# A nanobody against an acyl carrier protein

One serine sets this site apart: it lies at the start of a helix, where acyl carrier proteins typically attach the arm that holds their cargo. Our target is such a protein from Planctomycetota, and beside that serine are exposed leucines surrounded by acidic residues. All structures and binding outcomes here come from computation, with nothing measured.

Target sequence: MLADVNIEKEVTSIVAEVTELEESEIWEKRDADFFKDLEIDSLLALEILALIEKKFKIQIPEEKLVDITSLNATIEMTKSTIEGK

Starting nanobody: QVQLVESGGGLVQAGDSLRLSCAASGRTDDILLMAWFRQAPGKEREFVAAIIWSYGRTYYADSVRGRFTISKDNAKNTVNLRMNSLKSEDTAIYYCAAVERLGLKDRFAPEKFEYWGQGTQVTVSS

Predicted structure:
Amino acid sequence: MLADVNIEKEVTSIVAEVTELEESEIWEKRDADFFKDLEIDSLLALEILALIEKKFKIQIPEEKLVDITSLNATIEMTKSTIEGK
Amino acid sequence: QVQLVESGGGLVQAGDSLRLSCAASGRTDDILLMAWFRQAPGKEREFVAAIIWSYGRTYYADSVRGRFTISKDNAKNTVNLRMNSLKSEDTAIYYCAAVERLGLKDRFAPEKFEYWGQGTQVTVSS
């Protein structure tokens, strides 16, 4: 429960940092499509993955890029990877 | 801090190939991307090629696409630039560079890069 809240906060912060948008705006648009609605391209998505790896000290294979479709999808991918799923 | 050291430059003839290497040392865990830039006499430093450190995804300037190949060797903490079909306009000082954050704006601009090598000269005679 508290670990899930930390993952949400940290991933939201990462996405806000790389997009240079407010955390509140990123959270408000948490179901918005990264590529269509936020203009996040594949390079920025790989930057997000790399930052998540460093923050949580995990390894995320590049094939997980298909899961970086929204903030919520990214959070769920991160939770799943941390839990070993 | 990160230290970058280039090697492999030299004098070659048009049509030849050359391989540059860049050795990274220090706190390399935080590097997002490594890149090669070049600067010809009287011109500004320009992007050549880049590779995502964790994932090996590559990016090339249009002027070198299909002729140059960037690769990495994780065991040696090195990035290599294989340059095929060299032309006189490829003559330049080649710089290795690294960055921890790239973001959306002005991505492959030299100003985004935090760490630089001292450069290695490549001269292509006609």

Numbering runs sequentially along each chain, without an antibody numbering scheme. The serine is the target's S42, and its helix continues through L43, L44, L46, E47 and A50. The nanobody meets this face with all three binding loops, CDR1, CDR2 and CDR3. Each candidate applies one or two swaps to the best design so far and is compared with it.

## CDR3 and CDR2 along the helix

The first candidate, R101N/G103H in CDR3, is predicted to perform worse against the target than the starting design. Originally, the binder's R101 forms a salt bridge with the target's E17 and rests against L51, while G103 hydrogen-bonds through its backbone to the target's E47. The variant has no reliable modelled pose, so the cause is unclear. The starting design stays.

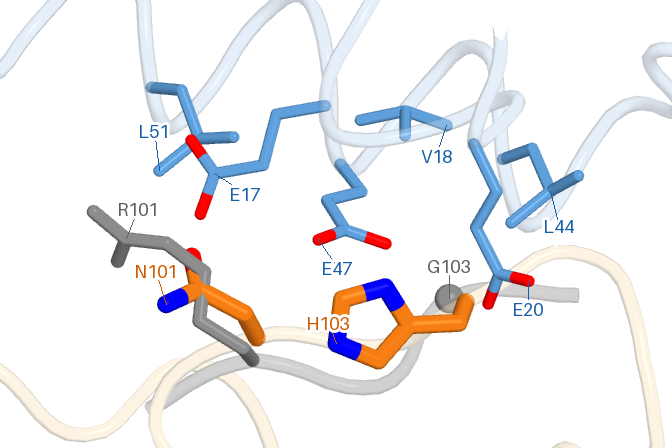
R101N/G103H near the target's E17, E47 and L51, with old side chains gray, new ones orange and target residues blue. Only one of the repeated predictions is pictured each time, with dashes for its possible hydrogen bonds; the text follows the consensus of the predictions, so the two can differ.

The interaction made by Y55H/G103T is predicted to lose a great deal of strength. The binder's Y55, in CDR2, lies against the target's L46, L49, A50 and E62 and hydrogen-bonds to E53 and the I60 backbone. A smaller, more polar histidine may cover that surface poorly, but the pose is uncertain and G103T could also contribute. Neither swap is kept.

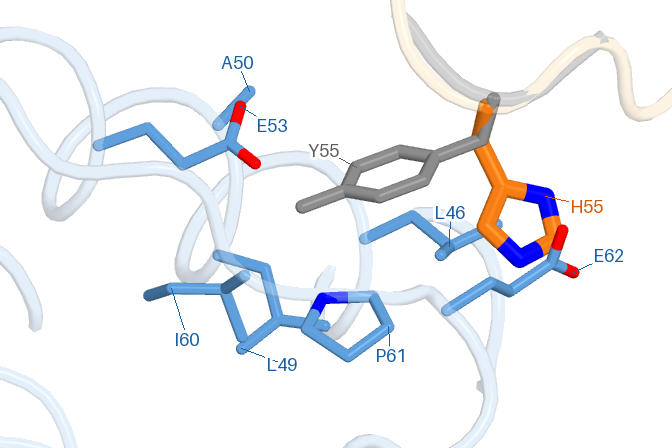
Y55H, laid onto the earlier pose, near the target's L46, L49, E53 and I60.

## CDR1 over the middle of the helix

My guess, from the prediction, is that L32H weakens binding severely. The binder's L32 rests against the target's E47, and with histidine there the complex cannot be placed confidently. A polar ring may be unwelcome so close to the helix's nonpolar side chains. Leucine stays.

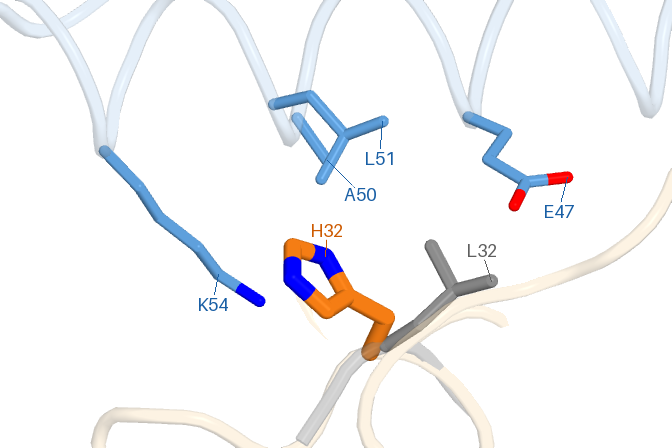
L32H, laid onto the earlier pose, near the target's E47, A50 and L51.

Against the target, L32F is predicted to perform better. Where leucine reaches only the target's E47, phenylalanine also touches L43, L46 and A50. Its broad, nonpolar ring probably buries more of the helix face without histidine's polar nitrogens. This becomes the best design so far.

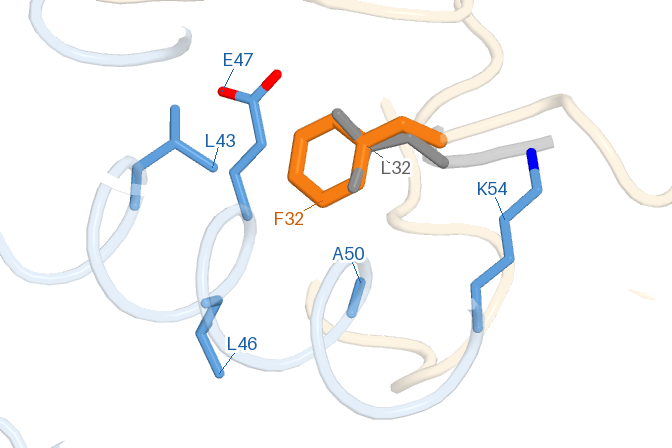
L32F beside the target's L43, L46, E47 and A50.

With D30T/F32H, the modelled interaction loses much of its strength. The swaps remove the binder's D30, now salt-bridged to the target's K54, and the phenyl ring covering the helix. No dependable pose emerges. The result agrees with the earlier histidine at 32, though threonine's share is unknown, and both swaps are dropped.

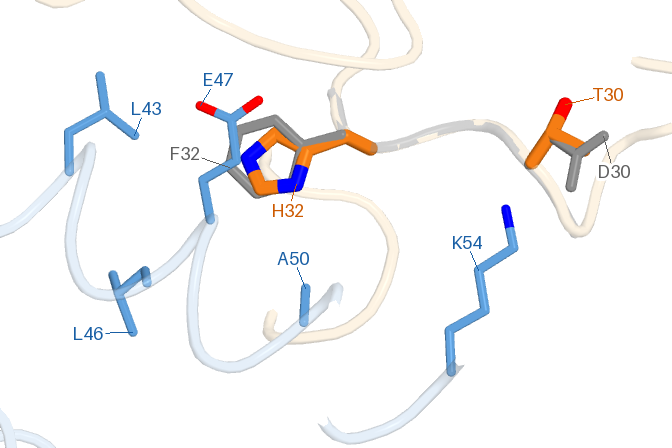
D30T/F32H, laid onto the earlier pose, near the target's L43, L46, A50 and K54.

## Around the helix face

I expect R101T/L102V to weaken binding greatly. The binder's T101 touches the target's L51 but lacks arginine's salt bridge to E17. V102 retains the backbone hydrogen bond to the target's E47 while losing leucine's contact with L43, and the binder's Y55 leaves A50. Two shorter, branched side chains may fit this loop poorly, although their effects cannot be separated. The L32F design stands.

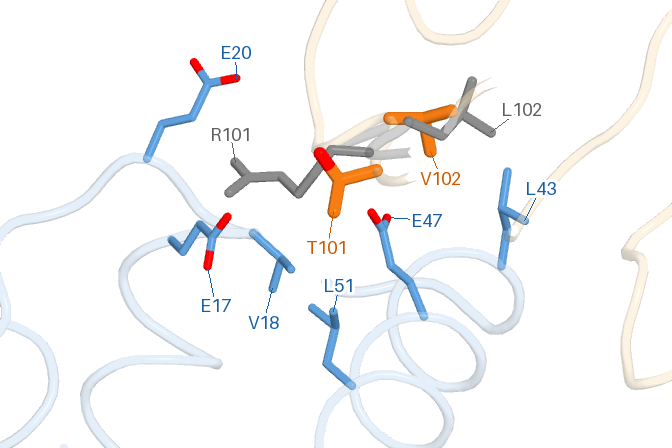
R101T/L102V near the target's E17, L43, E47 and L51.

S54R/R101I is predicted to outperform the best design so far. In CDR2, the binder's S54 only grazes the target's E53, whereas R54 lies against it, forms a salt bridge and hydrogen-bonds to the I60 backbone. I101 gives up the E17 salt bridge and hardly touches the target, so that bridge appears dispensable.

Elsewhere, the binder's L104 gains a backbone hydrogen bond to the target's V18, and its K105 meets E20. The binder's Y55 loses A50 and its bond to E53, and its L102 loses L43. The new arginine plausibly outweighs these losses, but it is not tested alone. Both swaps carry forward.

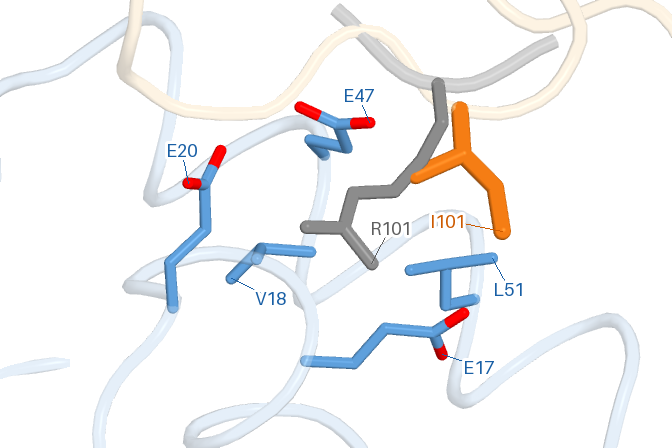
R101I near the target's E17, E47 and L51.

The interaction made by F32L/L104F is predicted to be much weaker. At the CDR3 tip, F104 keeps leucine's contacts with the target's V18 and L44, adding contact with T19 and a backbone hydrogen bond to E20. The binder's L32, however, again reaches only E47. Uncovering the helix is the likely cost, given the earlier single swap there. Neither change is kept.

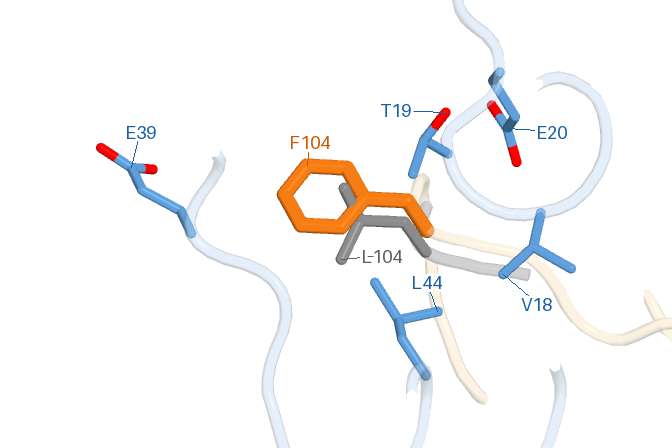
L104F among the target's V18, T19, E20 and L44.

My reading of the prediction is that F32L/R54S weakens binding sharply. The binder's L32 loses the target's L43, L46 and A50, while S54 gives up the E53 salt bridge and the I60 hydrogen bond. The binder's Y55 recovers its contacts with A50 and E53, apparently too little compensation. F32 and R54 remain.

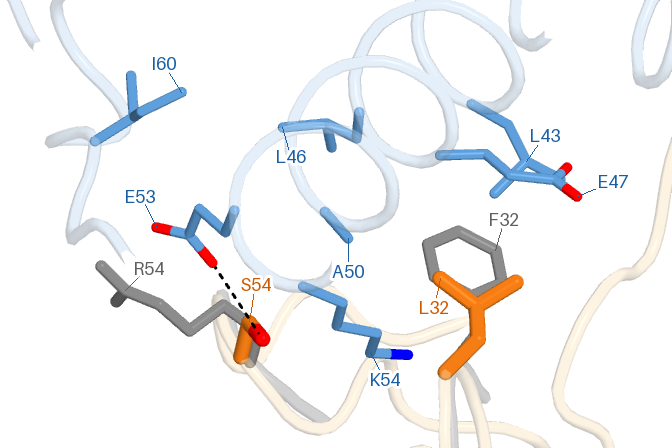
F32L/R54S near the target's L43, L46, A50, E53 and I60.

## The CDR3 tip and the target's loops

Against the target, L104R/K105S is predicted to do better. The binder's R104 keeps leucine's contacts with the target's V18 and L44, rests against T19, and hydrogen-bonds to the backbones of T19, L38 and E39. Its own backbone bonds to E20. Arginine seems suited here because its stem can lie on nonpolar surface while its tip donates to several carbonyls.

The binder's K105 merely rests on the target's E20, whereas S105 bonds to it through both side chain and backbone. The pair shares the credit and becomes the best design so far.

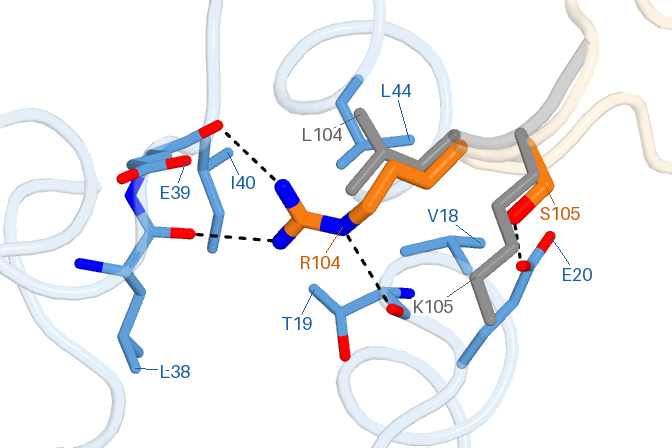
L104R/K105S beside the target's T19, E20, L38, E39 and L44.

The L102Y/R104I interaction is predicted to lose strength. The binder's Y102 keeps its backbone bond to the target's E47 and adds contact with L43 and L44. I104 fits against the target's T19, E20, E39 and L44, but its side chain cannot donate arginine's hydrogen bonds. The binder's S105 also loses its backbone bond to E20. Added nonpolar contact seems not to replace this network, and the candidate is set aside.

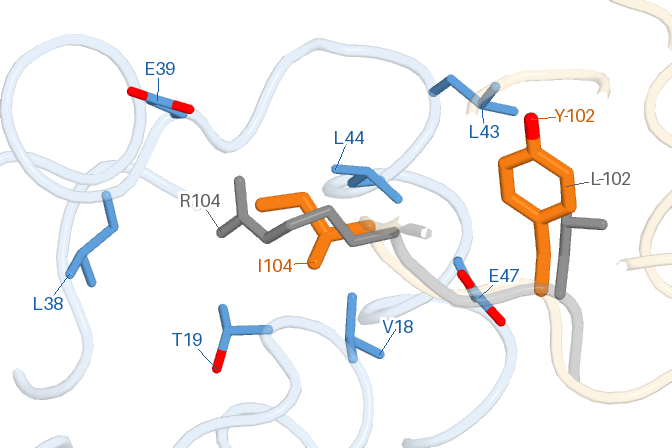
L102Y/R104I near the target's T19, L38, E39, L43 and L44.

I expect Y55N/R104N to weaken binding considerably. The binder's N55 only brushes the target's L46 and E62, losing tyrosine's contact with L49 and bond to I60. N104 still touches the target's T19 and L44 but lacks arginine's side-chain bonds to the T19, L38 and E39 backbones. Asparagine is probably too short at both positions, and neither swap is kept.

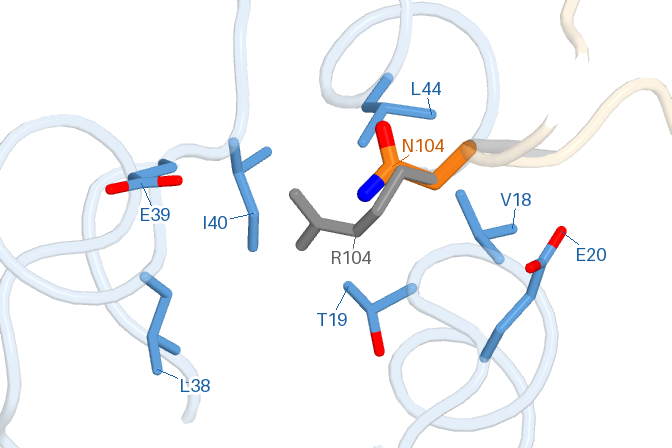
R104N near the target's T19, L38, E39 and L44.

G103R/S105T is predicted to perform on par with the best design so far. The binder's R103 preserves glycine's backbone bond to the target's E47 and adds a salt bridge with E17, so glycine is not obligatory. T105 keeps both of serine's bonds to the target's E20. Meanwhile, the binder's R104 loses its bond to E20 and its K112 loses a salt bridge there. Gains and losses may cancel, and G103 and S105 stay.

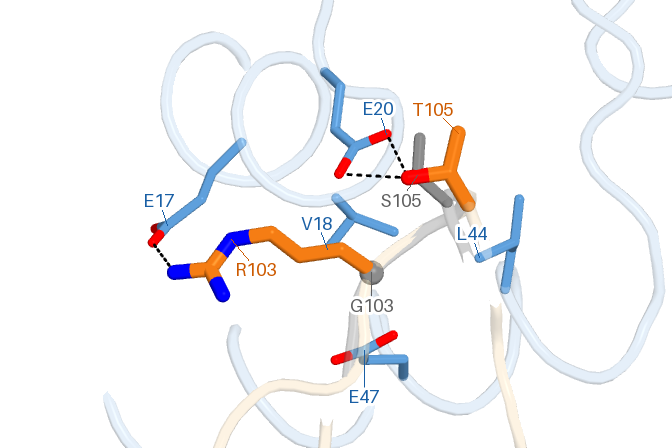
G103R/S105T near the target's E17, E20 and E47.

## The flanks of CDR1

The modelled interaction keeps its strength with L33F. The binder's L33 just grazes the target's L43, and phenylalanine makes fuller contact. Several binder residues already cover that leucine, so perhaps little remains to bury. The swap is not adopted.

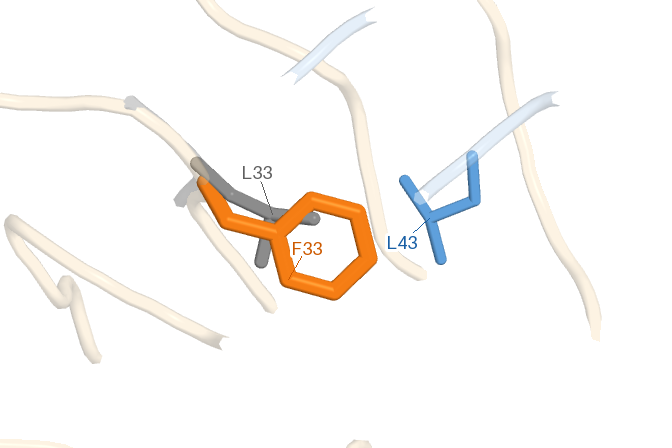
L33F beside the target's L43.

My computed guess is that D30W leaves binding about unchanged. The binder's D30 now scarcely reaches the target's K54. W30 hydrogen-bonds to that lysine through its backbone, which suggests the large ring itself adds little. D30 stays.

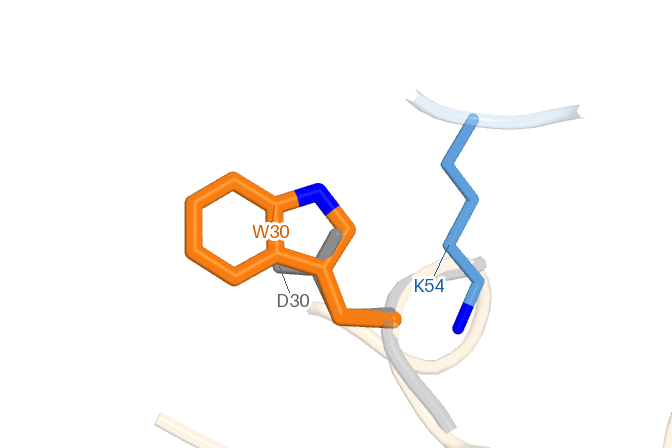
D30W beside the target's K54.

## The two ends of the helix

Against the target, Y55F/R107Y is predicted to fare worse. The binder's F55 keeps tyrosine's nonpolar contacts and adds the target's A50, but lacks the hydroxyl for bonding to I60. In CDR3, Y107 touches the target's D41, L43 and L44, replacing arginine's D41 salt bridge with a neutral hydrogen bond. The binder's R104 also loses its bonds to E20 and E39. Poorer polar pairing may explain the decline, and both swaps are dropped.

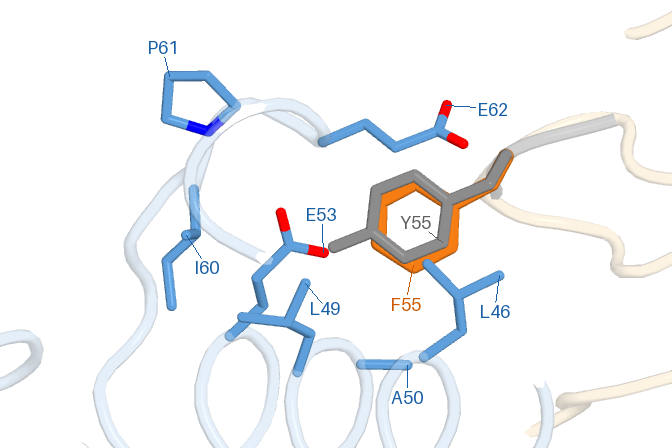
Y55F near the target's L46, L49, A50 and I60.

The interaction made by R54S/R107Y is predicted to weaken. The binder's S54 forfeits arginine's bonds to the target's E53 and I60, although Y55 regains A50 and E53. Y107 again trades the D41 salt bridge for a hydrogen bond, and the binder's R104 and S105 lose their bonds to E20. Removing two positive charges probably suits this acidic surface poorly, so both arginines stay.

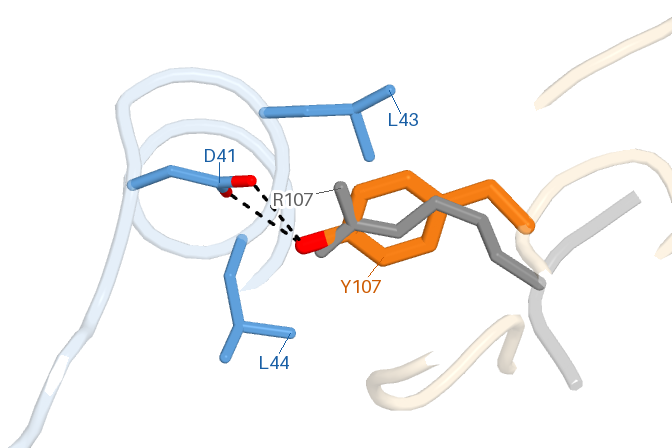
R107Y beside the target's D41, L43 and L44.

## The whole interface

The best design overall carries L32F/S54R/R101I/L104R/K105S. It is predicted to bind far better than the starting nanobody, with a confidently modelled interface.

Final nanobody: QVQLVESGGGLVQAGDSLRLSCAASGRTDDIFLMAWFRQAPGKEREFVAAIIWRYGRTYYADSVRGRFTISKDNAKNTVNLRMNSLKSEDTAIYYCAAVEILGRSDRFAPEKFEYWGQGTQVTVSS

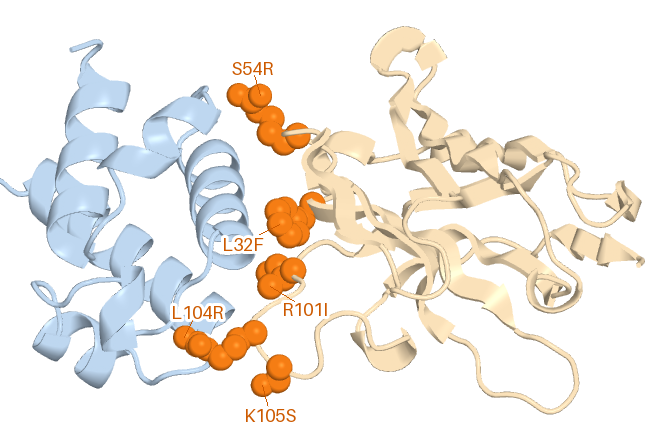
The final complex, with the target pale blue, the binder pale orange and the side chains that differ from the start as orange spheres.

The predictions favor nonpolar cover over the target's L43, L46, L49 and A50. The clearest case is phenylalanine at binder position 32, where leucine does less well and histidine does poorly. The binder's I52, Y55 and Y59 complete that cover, with Y55 also bonding to the target's I60 backbone.

Around this patch, they favor long, positively charged side chains with definite partners: the binder's R54 with the target's E53, R57 with E62, R107 with D41, and R104 with the T19, L38 and E39 backbones. A small hydroxyl side chain at binder position 105 suits the target's E20, while the backbone at 102 and 103 holds E47. These preferences are less certain, since they rest on paired swaps or on contacts alone.

Extra bulk at binder positions 30 and 33 brings no predicted gain, and a salt bridge to the target's E17 appears optional. The predictions argue against smaller polar residues at binder positions 32 and 55, and against giving up the arginines at 54, 104 and 107.